# A minibinder on the helix and loop surface of SdhE

The binder covers a surface of the FAD assembly factor SdhE from Sterolibacterium where a short helix runs through a loop into a second helix. A tryptophan lies among several arginines here, with acidic side chains nearby. The binder has 71 residues and faces this surface with its first and third helices.

Target sequence: MNMNPPVLSPGRLRWHSRRALLELDLVLERFWQRQEQDGKPLDDEQAQILGELLQLEDHDLWDMLCGRQAVADPRWQALVATLAKV

Starting binder: QSEMEELRREYKEGVRKQLANFKSPKKRKKFEEASLAALEEVEKDPNLSVDEKYLALDKIVMAIARRIAAQ

Computed backbone of the complex, before any changes:
């Protein structure tokens, strides 16, 4: 039995990446542009983790990306590191 | 059906949150009206899947926001 929540579709993930906090919105936009350039879709685990990160409020996610807050879940560390580099 | 109801709710909520990016009440009204008109047009397009509608709306809303911010 699969205990993980359903993976959101790429378009739905991209819509949820639109943020009122400009710095965060720009990071997420750069991430998606690089995904389009690479042509490699997120695997299910990456998509699930991104969906979880996108449920955070803007300042919580931003503080984690800029290193002001610790990464709350070890499963997030790789994607958070990727988002911090875009 | 229920996927489209979810899309409408999520889209309207996202647009509402983005209103904070505009300090002028006139710009907020223009942004909201243009964004809701875009939803109406995209929603009725039979050639787009629900996921493709999310993608189209993201691009359209970004374009609307940039156009209004430049005014």
């Amino acid at each position: 039995m699969n205990m993980n929540p359903p993976v959101l579709s790429p378009g739905r993930l991209r819509w949820h990446s639109r943020r009122a906090l400009l710095e965060l919105d720009l990071v997420l936009e750069r991430f998606w542009q690089r995904q389009e350039q690479d042509g490699k879709p997120l695997d299910d685990e990456q998509a699930q983790i991104l969906g979880e990160l996108l449920q955070l409020e803007d300042h919580d996610l931003w503080d984690m990306l800029c290193g002001r807050q610790a990464v709350a879940d070890p499963r997030w560390q790789a994607l958070v590191a990727t988002l911090a580099k875009v | 059906q229920s996927e489209m109801e979810e899309l409408r709710r999520e889209y309207k909520e996202g647009v509402r949150k983005q209103l904070a990016n505009f300090k002028s009440p006139k710009k907020r009204k223009k942004f909201e009206e243009a964004s809701l008109a875009a939803l109406e047009e995209v929603e009725k397009d039979p050639n787009l899947s629900v996921d493709e509608k999310y993608l189209a709306l993201d691009k359209i809303v970004m374009a609307i926001a940039r156009r209004i911010a430049a005014q």

All structures and outcomes here are computed predictions, and none comes from an experiment. Every change is made in the binder, and each mutant is compared with the parent, the best design up to that point.

## Around the target's Arg12 and Trp15

Q: Could V15Q weaken the interaction with the target?

A: Unlikely; predicted binding stays similar, and the parent is kept. Binder position 15, in helix 1, only grazes target Trp15 as either valine or glutamine. Binder Lys17 gains contact with target Arg19 and Ala20, but the nearness of like charges may offset any benefit.

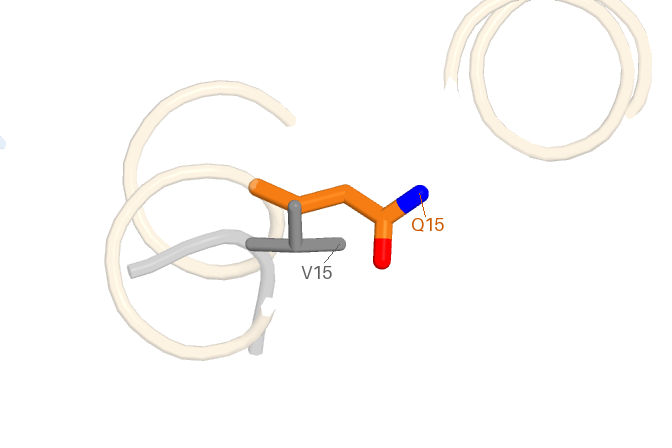
V15Q, with the old side chain gray and the new one orange; target residues, blue in other close-ups, are too distant to be drawn. In every panel, a dashed line is a polar contact in that particular model; the description keeps to bonds found in a majority of the models.

Q: How would you characterise the effect of E10Y on binding?

A: Very unfavourable: predicted binding suffers greatly. In the parent, Glu10 of helix 1 forms a salt bridge with target Arg12, a backbone hydrogen bond with target Trp15 and a hydrogen bond with target His16. The mutant cannot be placed reliably on the target, plausibly because a bulky, neutral ring cannot stand in for the carboxylate.

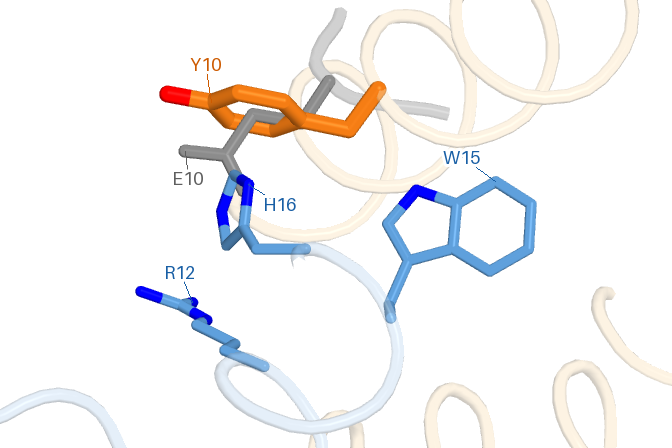
E10Y beside target Arg12, Trp15 and His16.

Q: After L57W and M62Q, how well does this binder bind?

A: Probably less well than before, although both helix 3 positions gain contacts. Binder Trp57 rests against target Trp15, which leucine hardly reaches. Binder Met62 lies against target Glu29, whereas Gln62 hydrogen-bonds to target Arg18 and Glu29. Binder Glu10 loses its packing with target His16, which may matter, but neither change can be blamed alone.

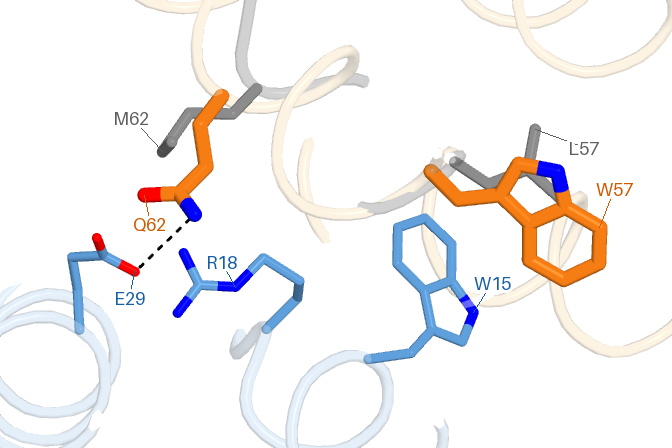
L57W and M62Q with target Trp15, Arg18 and Glu29.

Q: Is binding better after E6W and E10W, or not?

A: It is predicted to be far worse. Both helix 1 glutamates form salt bridges with target Arg12 in the parent, and with tryptophans there no dependable complex emerges. Lost charge and added bulk are both possible causes.

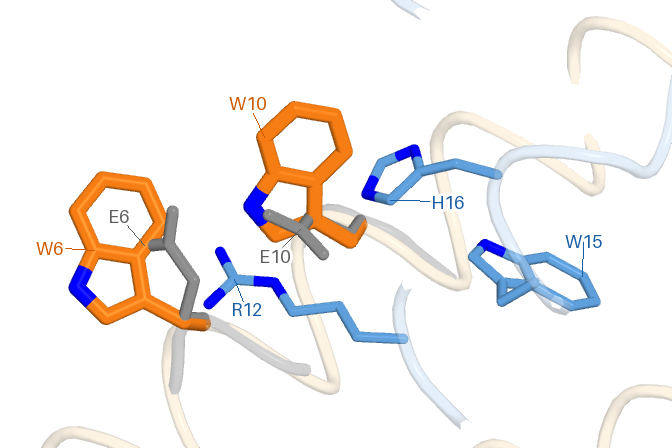
E6W and E10W laid onto the parent's pose, with target Arg12, Trp15 and His16.

Q: Does the mutant with Y54S and L57Q represent an improvement in binding?

A: No, it is a large predicted regression, with no convincing bound arrangement. In the parent's helix 3, Tyr54 lies across target Gly11, Arg12 and Trp15 and hydrogen-bonds to that arginine, while Leu57 just brushes the tryptophan. Serine is probably too small to cover this patch, though the two changes are not separated.

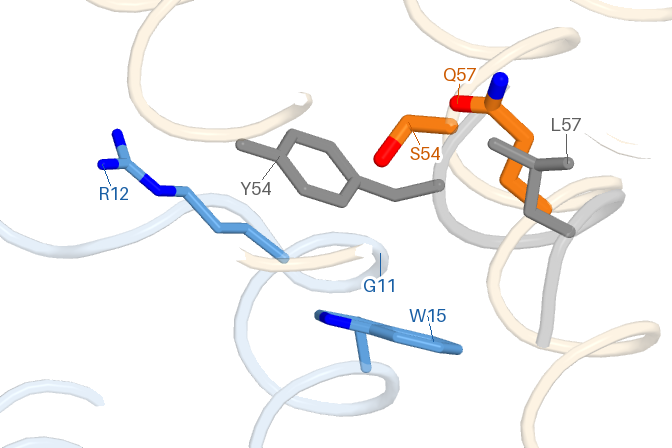
Y54S and L57Q laid onto the parent's pose, with target Gly11, Arg12 and Trp15.

Q: Could E6I weaken the interaction with the target?

A: Unlikely; it is predicted to strengthen it, and this mutant becomes the parent. Binder Glu6 gives up its salt bridge with target Arg12, which Ile6 scarcely reaches. That bridge appears dispensable, perhaps because binder Glu10 already pairs with the arginine. The contacts do not explain the gain itself.

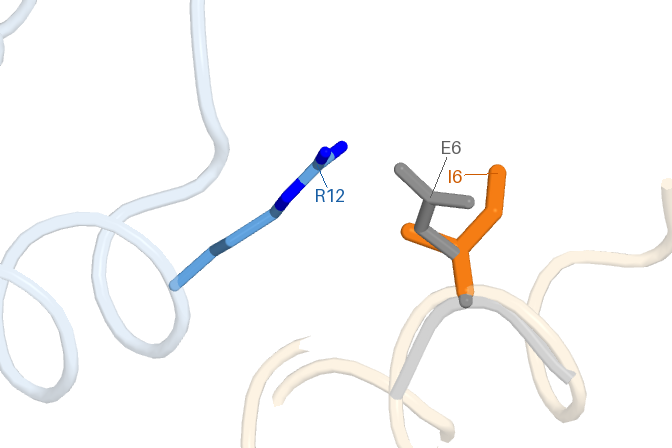
E6I beside target Arg12.

Q: What is the effect of Y11L and Y54M on binding?

A: Strongly unfavourable: modelled binding falls sharply, and the binder has no reliable placement. In the parent, Tyr11 from helix 1 and Tyr54 from helix 3 both press against target Trp15. The replacements remain hydrophobic but lack the rings and the hydrogen bond to target Arg12, suggesting that greasiness alone is insufficient for this pair.

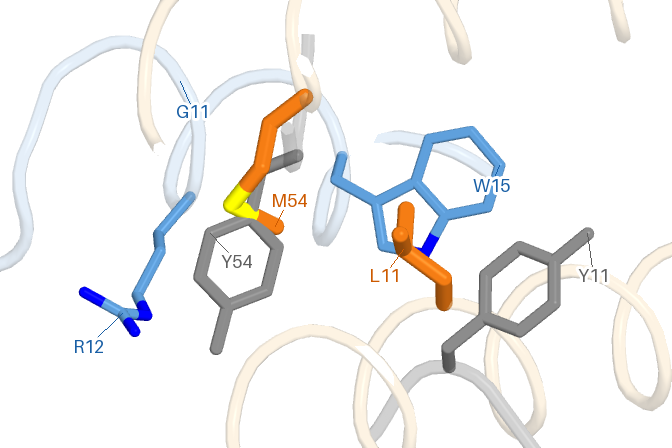
Y11L and Y54M with target Gly11, Arg12 and Trp15.

Q: After E10M and Y11M, how well does this binder bind?

A: Probably far less well; the prediction gives no trustworthy complex. Methionine cannot reproduce the salt bridge from binder Glu10 to target Arg12, or the flat face that binder Tyr11 offers target Trp15. Either loss could contribute.

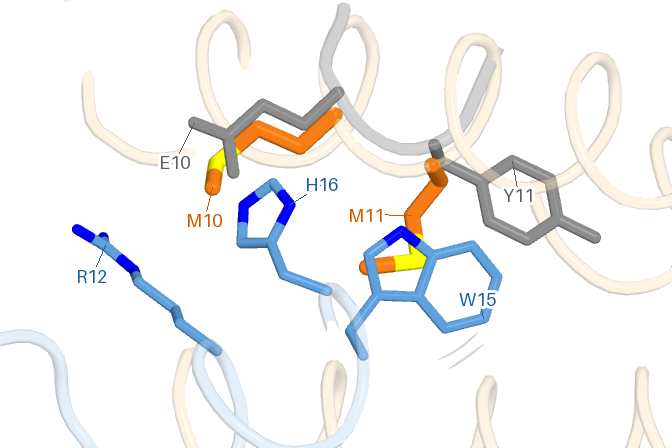
E10M and Y11M with target Arg12, Trp15 and His16.

Q: Is binding better after V15A, or not?

A: Better, by prediction, and V15A joins E6I in the parent. Alanine, like valine, only skims target Trp15. Elsewhere, binder Lys17 gains packing with target Ala20, while binder Gln18 and Leu55 lose theirs with target Arg18 and Gly11, respectively. Binder Lys17 and Lys59 also approach target arginines. The smaller side chain may let the helices settle differently, but these mixed shifts give no clear explanation.

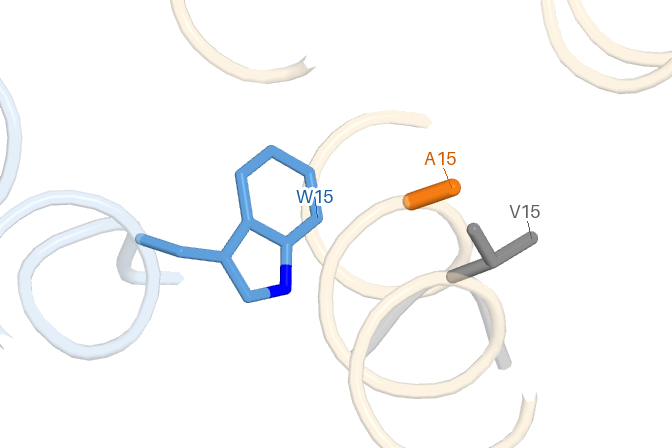
V15A beside target Trp15.

## Along the binder's third helix

Q: Does the L55A mutant represent an improvement in binding?

A: No, a large regression is predicted. Binder Leu55 leans on target Arg14, whereas alanine makes only glancing contact with target Gly11. Packing also disappears between binder Asp51 and target Pro10, and between binder Lys17 and target Ala20. Leucine probably supplies the reach needed to cover the arginine's hydrocarbon stem.

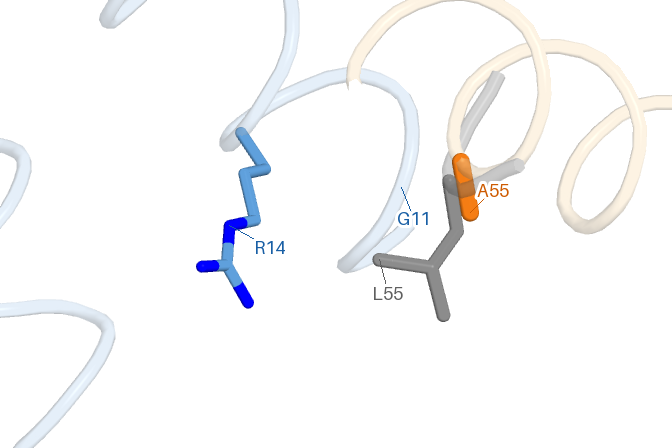
L55A with target Gly11 and Arg14.

Q: Could I6E and Y54L weaken the interaction with the target?

A: Yes, they are expected to weaken it greatly. Binder Glu6 regains its salt bridge with target Arg12. Binder Leu54 still meets target Gly11, Arg12 and Trp15 but lacks tyrosine's hydrogen bond to the arginine, and binder Asp51 loses its bond to that residue's backbone. Undoing the helpful E6I probably costs something, and the size of the drop suggests that losing tyrosine does too.

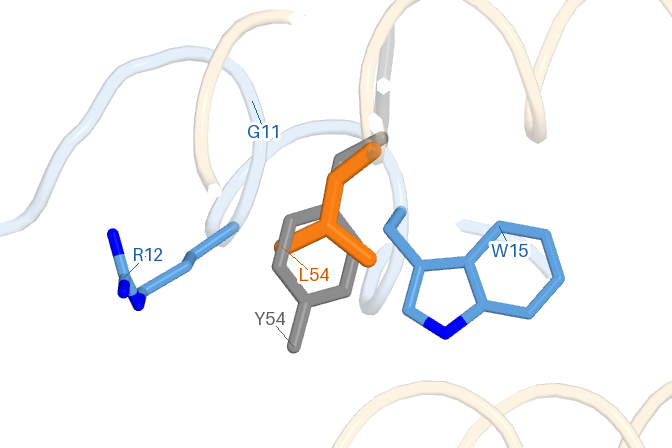
Y54L with target Gly11, Arg12 and Trp15.

Q: How would you characterise the effect of L57F on binding?

A: Unfavourable: computed binding suffers badly. Binder Phe57 makes fuller contact with target Trp15 than leucine does, but binder Asp58 loses its packing there, as does binder Asp51 with target Pro10. Together with the earlier mutant containing L57W, this suggests that a ring here disturbs the fit of its neighbours.

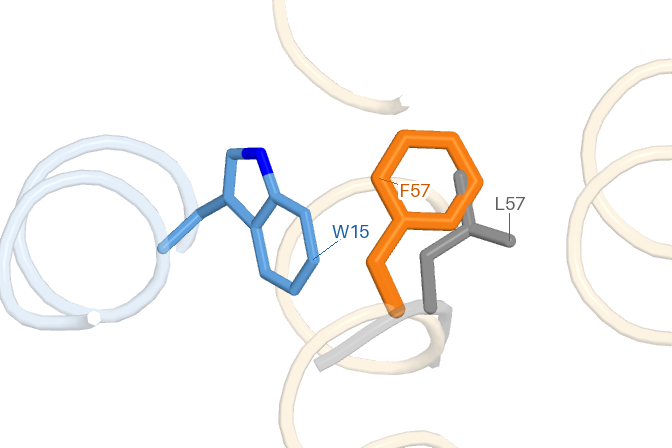
L57F beside target Trp15.

Q: After D58F, how well does this binder bind?

A: Probably much less well, and its modelled position on the target becomes uncertain. Binder Asp58 forms salt bridges with target Arg14 and Arg18 and sits against target Trp15. Phenylalanine removes a possible repulsion from target Glu29, but pairing with the arginines seems to be worth much more.

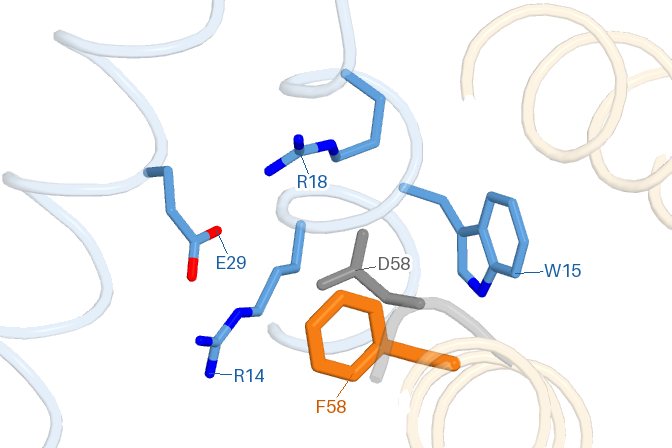
D58F with target Arg14, Trp15, Arg18 and Glu29.

## From the target's Trp15 to its loop and acidic helix

Q: Is binding better after G14A, or not?

A: It is predicted to be much worse, with no well-defined complex. Binder Gly14, in helix 1, makes only faint contact with target Trp15. Alanine usually stabilises a helix relative to glycine, so a likely explanation is that this spot has no room for even a methyl group.

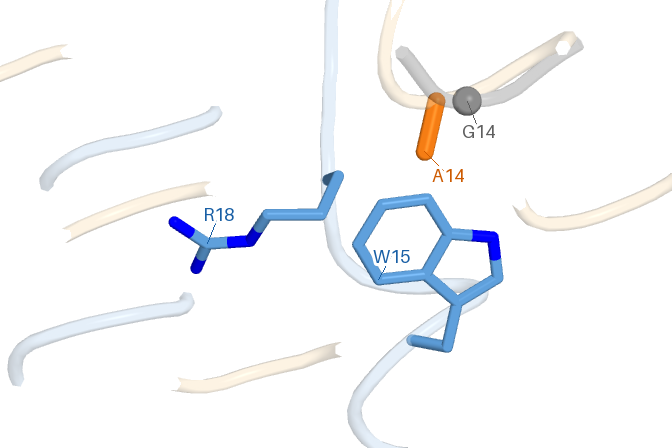
G14A laid onto the parent's pose, with target Trp15 and Arg18.

Q: Does the mutant with N21L and M62I represent an improvement in binding?

A: Yes, a predicted improvement, and both changes enter the parent. In helix 1, binder Leu21 nestles against target Leu22, which asparagine hardly touches. In helix 3, Ile62 meets target Arg18 and Glu29, where the parent's methionine meets only the arginine. Binder Gln18 also gains packing with target Arg18 and a hydrogen bond to target Asp25, and binder Arg66 pairs with target Glu29. Broader coverage plausibly helps, but the credit cannot be divided between the changes.

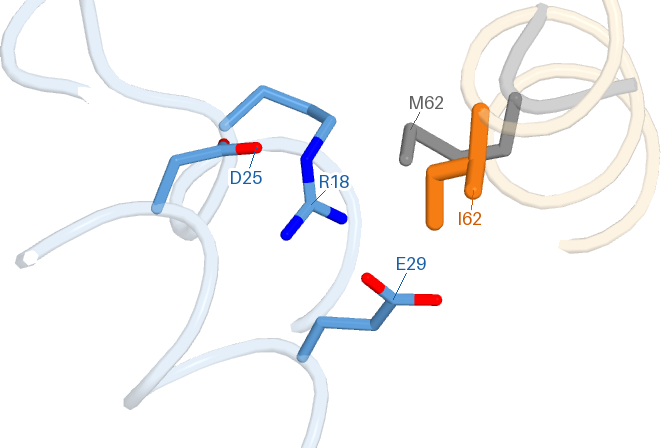
M62I with target Arg18, Asp25 and Glu29.

Q: Could A65R weaken the interaction with the target?

A: Yes, it is predicted to weaken it severely. Binder Ala65, in helix 3, has no lasting target contact. Arginine adds a salt bridge with target Asp25, a hydrogen bond to the backbone of target Ala20 and packing with target Leu22. However, binder Glu10 loses its backbone hydrogen bond with target Trp15, and binder Lys17 leaves target Arg19. The long side chain may win its contacts by unseating helix 1.

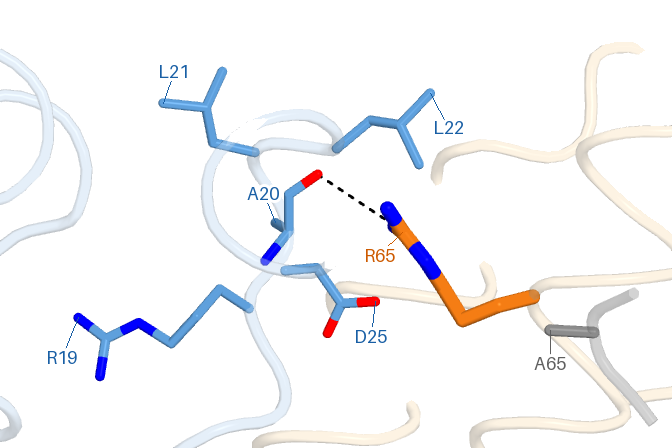
A65R with target Arg19, Ala20, Leu21, Leu22 and Asp25.

## In and beside the central patch

Q: What is the effect of A56V on binding?

A: Neutral: predicted binding is essentially unaltered, and the parent stays. Neither side chain at this helix 3 position contacts the target consistently, which probably explains the tolerance. A new contact between binder Ala20 and target Ala20 brings no evident benefit.

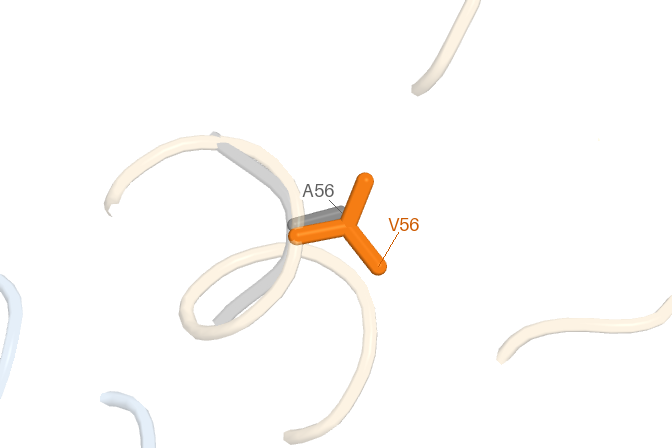
A56V, with no target residue near enough to be drawn.

Q: After E10Q, how well does this binder bind?

A: Probably far less well, with no credible binding mode predicted. Glutamine has nearly the shape of binder Glu10 and can still form hydrogen bonds, but it cannot make the salt bridge with target Arg12. This is the clearest sign that the charge matters, and it fits the poor showing of every mutant with a neutral residue here.

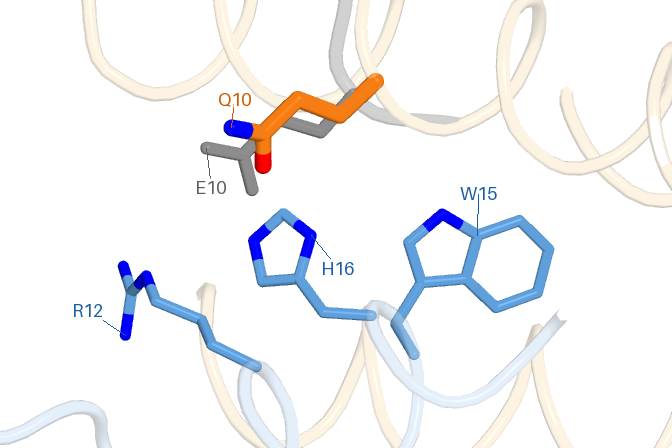
E10Q with target Arg12, Trp15 and His16.

Q: Is binding better after Y11F, or not?

A: Not better; it is predicted to be about the same, so the parent keeps Tyr11. Phenylalanine preserves the contact with target Trp15, suggesting that the hydroxyl is dispensable. Elsewhere, binder Ala20 gains packing with target Ala20, while binder Lys17 loses it with target Arg19.

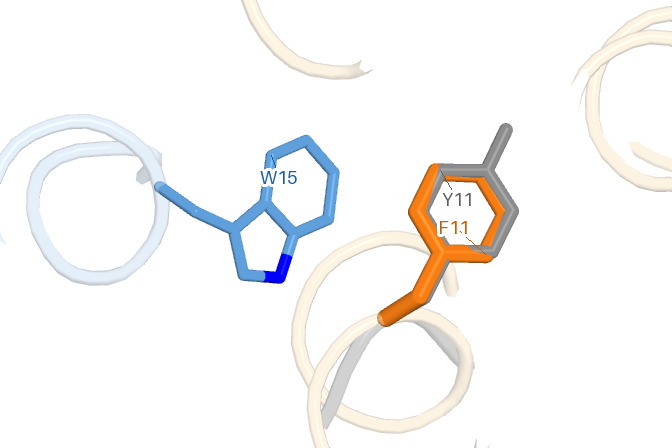
Y11F beside target Trp15.

## The whole interface

The best design carries E6I, V15A, N21L and M62I. It is predicted to bind far better than the starting design, and its interface is modelled with confidence.

Final binder: QSEMEILRREYKEGARKQLALFKSPKKRKKFEEASLAALEEVEKDPNLSVDEKYLALDKIVIAIARRIAAQ

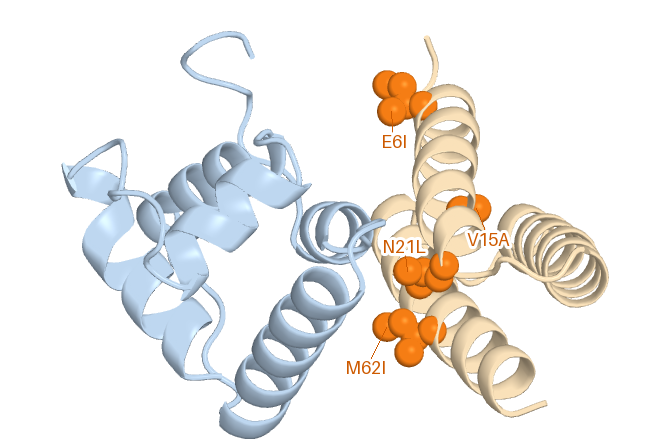
The final complex, with the target pale blue, the binder pale orange and side chains that differ from the start as orange spheres.

The predictions favour a binder that surrounds target Trp15 and offers carboxylates to the nearby arginines. Binder Glu10 pairs with target Arg12, and binder Asp58 with target Arg14 and Arg18. Against the tryptophan, binder position 11 accepts tyrosine or phenylalanine. Position 54 appears to prefer tyrosine, for both packing and hydrogen bonding, although it is never changed alone. Binder Leu55 provides a long hydrophobic side chain for target Arg14, and binder Asp51, which goes untested, hydrogen-bonds to target Ser9 and the nearby backbone.

In helix 1, the predictions favour isoleucine over glutamate at position 6, glycine at 14 and alanine at 15. Binder Leu21 and Ile62, taken together, extend hydrophobic packing towards target Leu22 and Glu29.

The changes to avoid, on these predictions, are neutralising binder position 10, trading the acid at 58 for a ring, trimming Leu55 to alanine, and adding bulk at 14, 57 or 65. New contacts seem to offer little when they loosen the existing fit around target Trp15.